# Pairing a minibinder with a strand of a cyanobacterial thioesterase superfamily protein

An exposed β-strand offers backbone amides and carbonyls that water already satisfies. A binder has to replace that water with well-aligned hydrogen bonds while accommodating polar, charged and hydrophobic side chains. Here the strand belongs to a thioesterase superfamily protein from Cyanobacteriota, and the binder is a 63-residue minibinder.

Target sequence: MNREKLLPFEIALPLSVRTYDIDFAGIVSNIVFIRWLEDLRCEILVNHLPIEEQLQNGVAPLLIQTQIDYKKSITLVDKPIGRMWISKLKTMKWFVNAEISVDGIIAATAEQTGCFIDLTTRRPVPVPAELQQKYLEYHQRL

Starting binder: SSEMDRVRDFLLAYVAKEFGLPNVKSAEVEQDPDTGDYTLLATFHKDDGSDRMVVQKFSPDFV

The predicted pose of the binder on its target:
């Protein structure tokens, strides 16, 4: 059993498909996947860098790039699950990977890249040390 | 073409080259009126039949 295959900060959420997410063809529009990715990123942050802590420290994440591969359409009756994890933390940048699946079949994969900014100066700042330390602990099996 | 069309084409060429994505399906650019930042939203056809969308923010100084 390889339970240690859990990826850094990995989360999984059921994703909601709403009637207003559906285009005229009955298929979830591509832009809705961006909202779902934001929901997943927020879920990672809830337990690791809560909004209160961000405001106290005057920092916030800033999204720079998204890449999504759309592999299979999602419909109103589908019950998609989103999975996301931190794939890499550099000094100034964070990277996440995500999978959105229906019944265990991948409908989309995504990569997102960003940084953190100081809310007052609007300048980039390093990824918070707390996140860096938790990331290191994930990769240590000692 | 308009200035925004020139910016879109420039950023699209940059992204297409950077990620090795030669088969453009669509591209558009928006500009934030407060910061001047551009956001490129581009979709590419991939050989495996999937589409890749890239959304990327650029400083106006990049252009």
């Amino acid at each position: 059993m390889n339970r240690e295959k859990l990826l850094p900060f990995e989360i999984a959420l059921p994703l909601s498909v709403r009637t207003y997410d559906i285009d005229f063809a009955g298929i979830v529009s591509n832009i809705v996947f961006i909202r779902w990715l934001e929901d997943l990123r927020c879920e990672i942050l809830v337990n690791h860098l809560p909004i209160e802590e961000q405001l106290q420290n005057g920092v916030a994440p800033l999204l720079i790039q998204t890449q999504i591969d759309y592999k299979k359409s999602i419909t109103l009756v589908d019950k998609p699950i989103g999975r996301m994890w931190i794939s890499k933390l550099k000094t100034m940048k964070w990277f996440v990977n995500a999978e959105i699946s229906v019944d265990g079949i991948i409908a989309a994969t995504a990569e997102q890249t960003g940084c953190f900014i100081d809310l007052t100066t609007r300048r980039p700042v390093p990824v918070p040390a707390e996140l860096q330390q938790k990331y290191l602990e994930y990769h240590q099996r000692l | 073409s308009s200035e925004m069309d020139r910016v879109r084409d420039f950023l699209l060429a940059y992204v297409a080259k950077e990620f090795g994505l030669p088969n453009v399906k669509s591209a558009e650019v928006e500009q934030d009126p407060d910061t001047g930042d551009y956001t490129l939203l581009a979709t590419f056809h991939k050989d495996d039949g999937s589409d890749r969308m890239v959304v990327q923010k650029f400083s106006p100084d990049f252009v």

All structures and binding effects described here are predicted by computation, with none measured.

The binder's third strand runs alongside the target strand, with backbone hydrogen bonds joining binder D51, M53, V55 and K57 to target Y70, I68, T66 and I64, respectively. Each candidate makes one substitution in the reference, meaning the best design so far, and is compared with it.

## F19Q

Binder F19, in the first helix, rests against target Q67. Replacing it with glutamine gives a predicted gain in binding. Q19 only grazes target Q65 and Q67, so the benefit may come from removing a bulky aromatic ring from a polar patch. F19Q is carried forward.

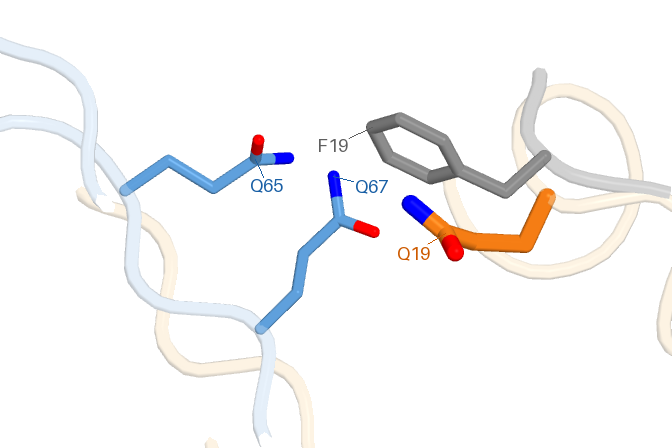
F19Q beside target Q65 and Q67, with the old side chain in gray, the new one in orange and target residues in blue. These views use one predicted model apiece and draw its polar contacts as dashes; the description keeps to bonds found in a majority of the models.

## R52F

Phenylalanine replaces binder R52, a third-strand residue that hydrogen-bonds to target Q67 and lies against target D69 in a salt bridge. Predicted binding is greatly reduced. The candidate has no reliable bound arrangement, plausibly because the ring supplies neither a charge nor a hydrogen-bond donor.

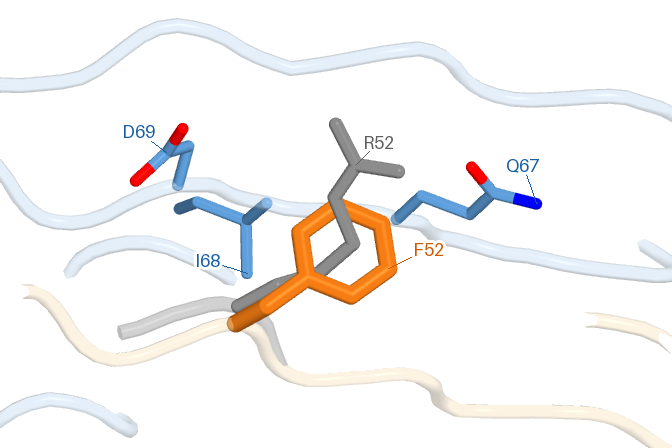
R52F with target Q67, I68 and D69.

## M53T

Besides its backbone bond to target I68, binder M53 contacts target Y70 and reaches I34 in a target helix. Threonine here is strongly disfavored by the calculation. T53 keeps the backbone bond and touches I68, but appears too short to cover I34 and Y70.

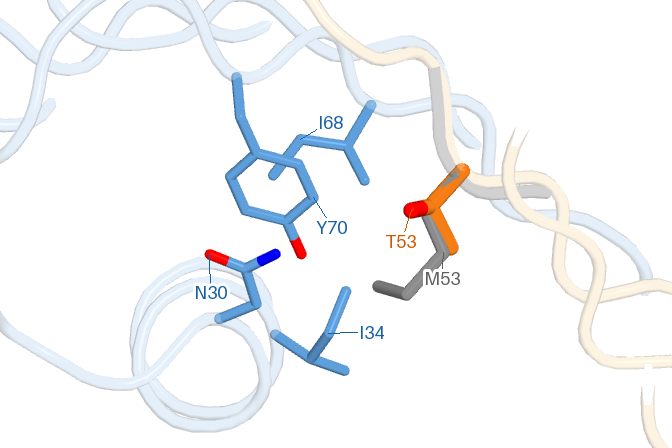
M53T among target N30, I34, I68 and Y70.

## R52N

This candidate puts asparagine in place of binder R52, the partner of target Q67 and D69. The result is a large predicted loss, with no dependable model of the complex. Asparagine can form hydrogen bonds, but probably lacks the reach and charge that suit this position.

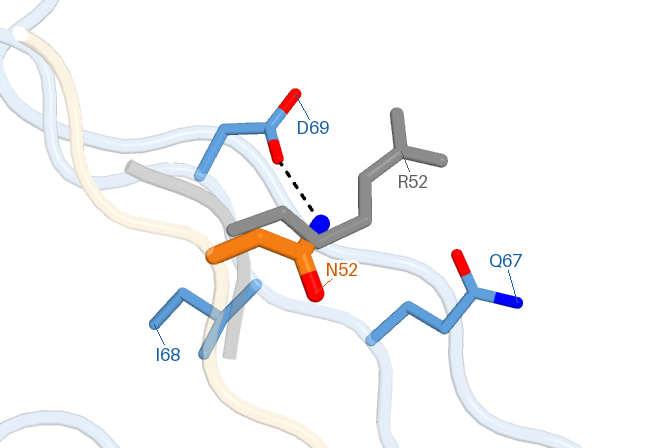
R52N near target Q67, I68 and D69.

## M53V

Binder M53, which lies against target I34 and Y70, becomes valine. Predicted binding falls sharply. V53 retains the backbone bond and contacts target I68 and Y70, but misses I34, as threonine does. Hydrophobic character alone thus seems insufficient without the length to reach the helix.

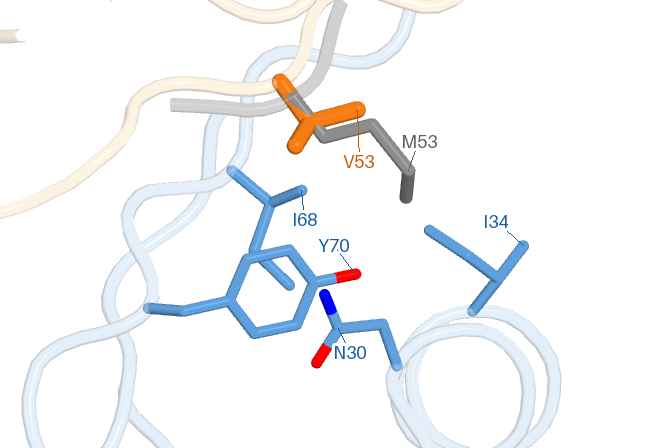
M53V with target N30, I34, I68 and Y70.

## S50F

Binder S50, early in the third strand, lightly brushes target Y70 and K71. Changing it to phenylalanine brings a large predicted loss, and the binder cannot be placed with confidence. Serine's faint contacts do not explain this, though the local backbone may need a small residue.

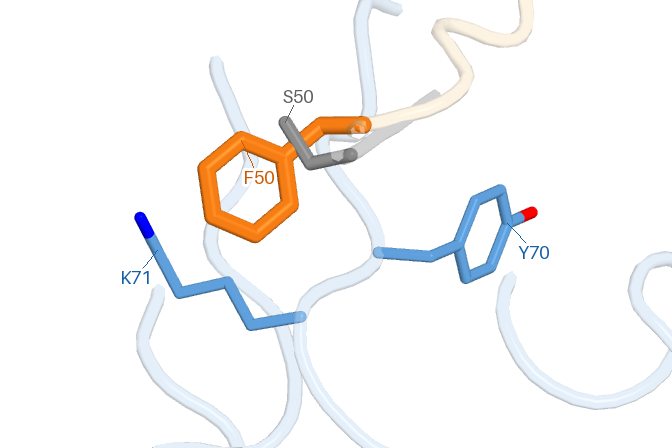
S50F next to target Y70 and K71.

## K46N

From the second strand, binder K46 forms a salt bridge with target D69. With asparagine in its place, predicted binding is reduced. N46 still hydrogen-bonds to D69, suggesting that the positive charge adds something a neutral donor cannot.

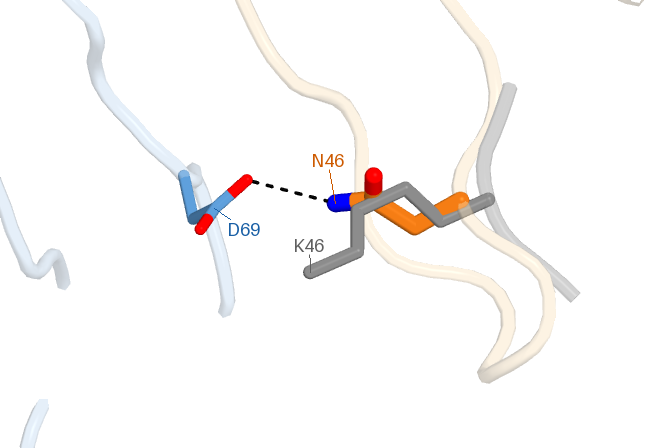
K46N and target D69.

## V55N

Asparagine replaces binder V55, whose backbone pairs with target T66. The calculation strongly disfavors this candidate and finds no trustworthy bound geometry. Valine's branched side chain suits a β-strand much better than asparagine does, so the substitution may unsettle the pairing.

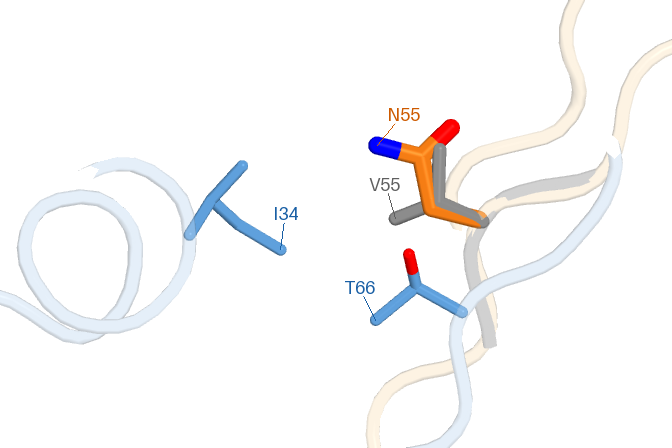
V55N laid onto the reference's pose, with target I34 and T66.

## V54M

Binder V54, in only marginal contact with target Q65, T66 and Q67, becomes methionine. A large predicted loss follows, and the binding mode is uncertain. Valine may matter more for holding the strand's shape than for its contacts, or the longer side chain may crowd its neighbors.

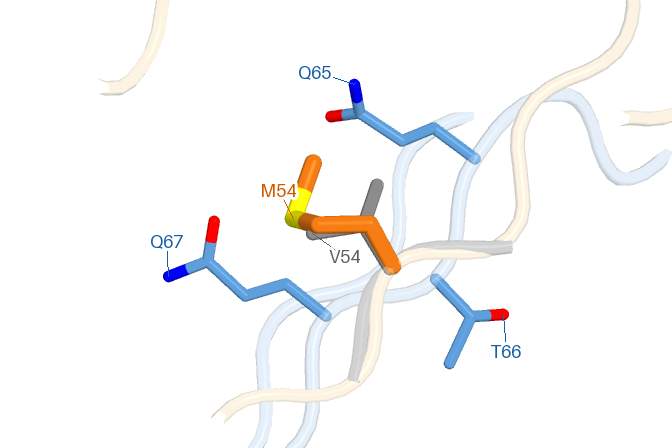
V54M alongside target Q65, T66 and Q67.

## K57G

Binder K57 bonds through its backbone to target I64, and glycine removes its side chain. Predicted binding is reduced. The backbone bond survives, so the contacts leave the loss unexplained, although glycine's flexibility could loosen this end of the strand.

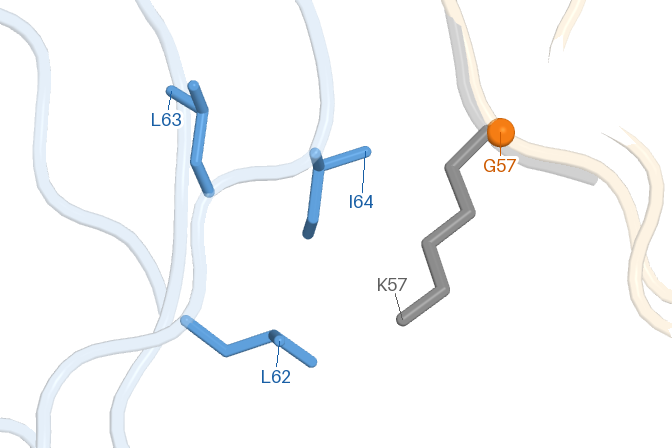
K57G near target L62, L63 and I64.

## R52H

Histidine takes the place of binder R52, which hydrogen-bonds to target Q67 and pairs with the charge of target D69. The substitution is disfavored by the calculation, though less severely than phenylalanine or asparagine. H52 hydrogen-bonds to both residues and leans on Q67, which probably makes up for part of the missing salt bridge.

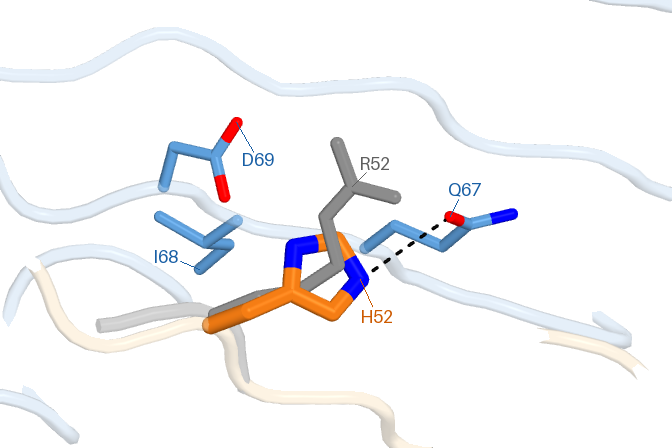
R52H with target Q67, I68 and D69.

## R52I

Binder R52, with its polar links to target Q67 and D69, is exchanged for isoleucine. The predicted loss is large, and no convincing complex emerges. Isoleucine suits strands, but that apparently cannot offset the absence of polar groups.

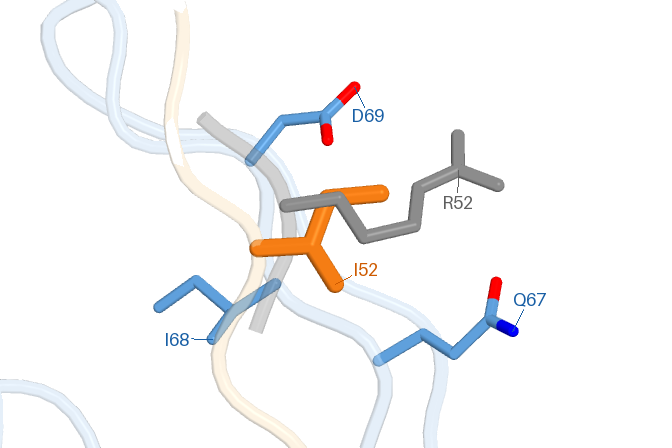
R52I beside target Q67, I68 and D69.

## S59P

Binder S59 sits in a loop after the third strand and has no lasting contact with the target. Proline here is favored by the calculation. P59 makes no lasting contact either, so any benefit is presumably indirect, perhaps through a stiffer loop. The reference now carries F19Q/S59P.

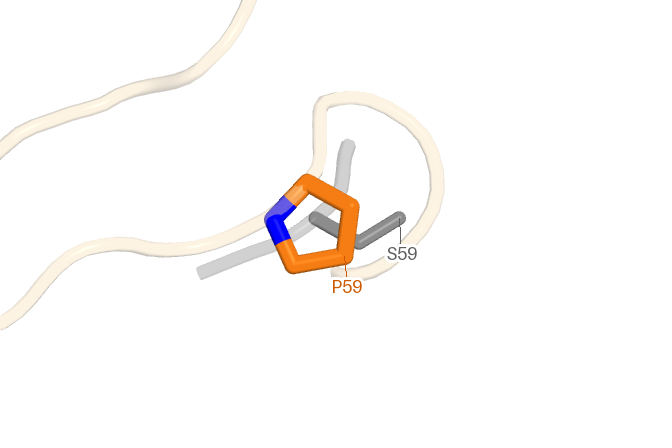
S59P, with no target residue close enough to be drawn.

## S50E

Glutamate replaces binder S50, which in this reference just skims target Y70. Predicted binding is much reduced, and the binder's placement is unresolved. Since glutamate and phenylalanine differ chemically but fare alike, their greater size is a plausible common cause.

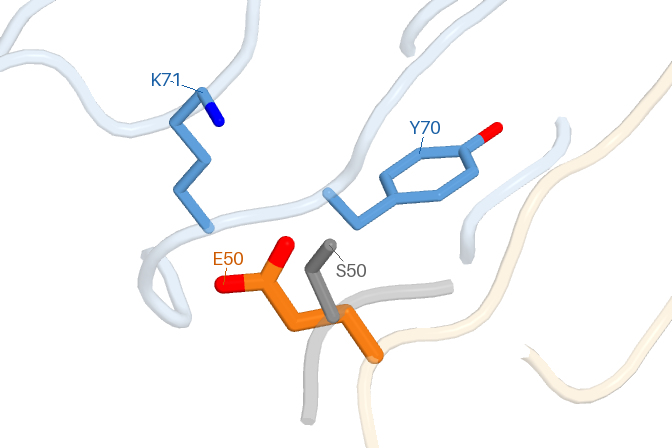
S50E near target Y70 and K71.

## K57G on F19Q/S59P

Binder K57, still backbone-paired with target I64, becomes glycine with P59 now present. This time the predicted loss is large. The I64 bond persists and binder Q19 gains a hydrogen bond to target Q67, so the contacts do not account for the drop. A flexible residue may be more costly near the proline.

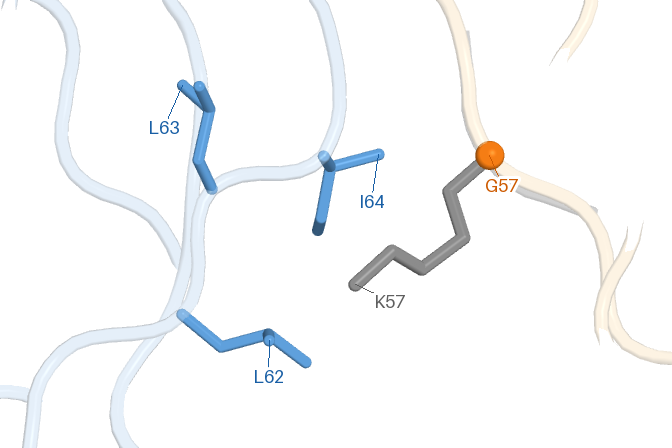
K57G with target L62, L63 and I64.

## Q19L

Binder Q19, in glancing contact with target Q65 and Q67, becomes leucine. Predicted binding is essentially unchanged, and the reference keeps Q19. Both L19 and binder V54 settle against Q67 without evident benefit. This suggests that the F19Q gain owes more to removing phenylalanine than to adding polarity.

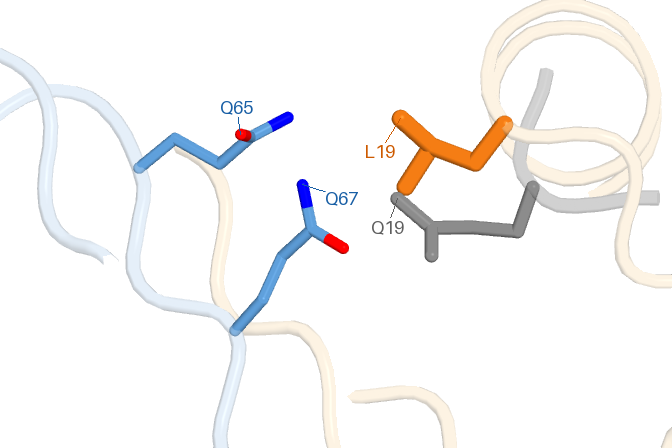
Q19L beside target Q65 and Q67.

## D51P

Proline replaces binder D51, whose backbone hydrogen-bonds to target Y70. Predicted binding is improved. P51 keeps that bond, which proline can accept through its carbonyl, and also nestles against Y70. The added contact and a more constrained backbone are likely contributors.

Nearby, binder Q19 gains a hydrogen bond to target Q67, and binder K46 presses against target D69 while approaching the like charge of target K71. Binder R52 loses its Q67 hydrogen bond and its close packing with D69, but keeps the salt bridge. The reference becomes F19Q/D51P/S59P.

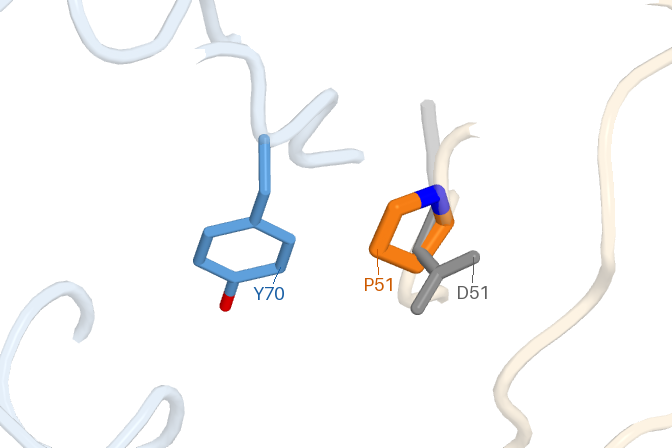
D51P and target Y70.

## R52I on F19Q/D51P/S59P

Binder R52 now rests on target Q67 while salt-bridging target D69. Isoleucine in this background is strongly disfavored by the calculation, leaving no credible docked structure. With the Q67 hydrogen bond already absent from R52, the result points to the salt bridge as its likely main contribution.

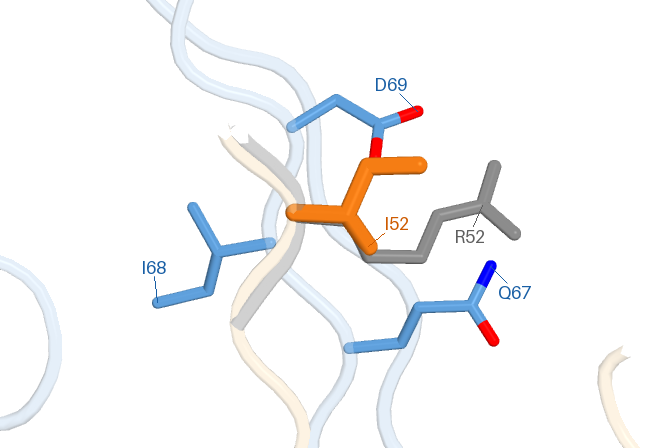
R52I laid onto the reference's pose, with target Q67, I68 and D69.

## K57N

Asparagine replaces binder K57, the backbone partner of target I64. Predicted binding drops steeply, and the complex cannot be modelled reliably. Asparagine and glycine both favor strands less than lysine does, which could explain the losses here, although both also remove a positive charge.

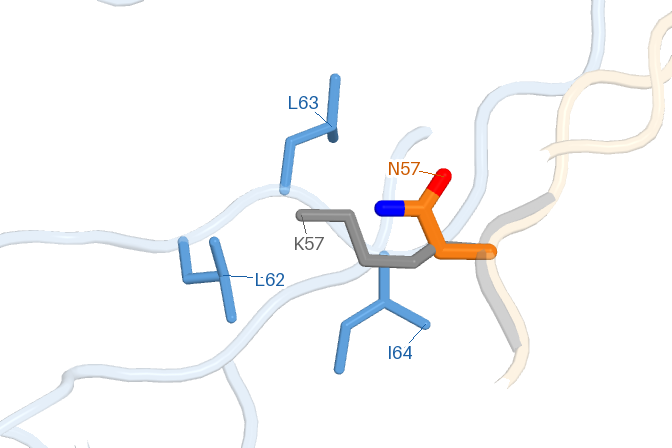
K57N laid onto the reference's pose, with target L62, L63 and I64.

## F19Q/D51P/S59P and the target's preferences

The best design overall carries F19Q/D51P/S59P. It shows a large predicted gain over the start, and its interface is modelled with confidence.

Final binder: SSEMDRVRDFLLAYVAKEQGLPNVKSAEVEQDPDTGDYTLLATFHKDDGSPRMVVQKFPPDFV

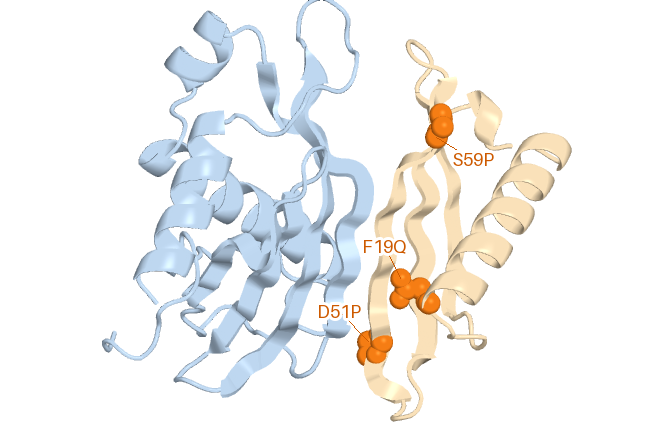
The final complex, with the target in pale blue, the binder in pale orange and the side chains of F19Q/D51P/S59P as orange spheres.

The predictions favor a binder strand that pairs through positions 51, 53, 55 and 57 with target Y70, I68, T66 and I64. Binder position 53 does best with a long hydrophobic side chain that reaches target I34 as well as Y70, as methionine does. Long, positively charged residues are preferred at binder 46 and 52, both facing target D69. Binder Q56 hydrogen-bonds to target Q65, but its importance is untested.

Around this core, the calculation favors a small residue at binder 50, valines at 54 and 55, lysine at 57, and prolines at 51 and 59. Glutamine and leucine serve about equally at 19. It argues against shortening M53, neutralizing K46 or R52, enlarging S50 or V54, and placing glycine or asparagine at the tested positions of the pairing strand.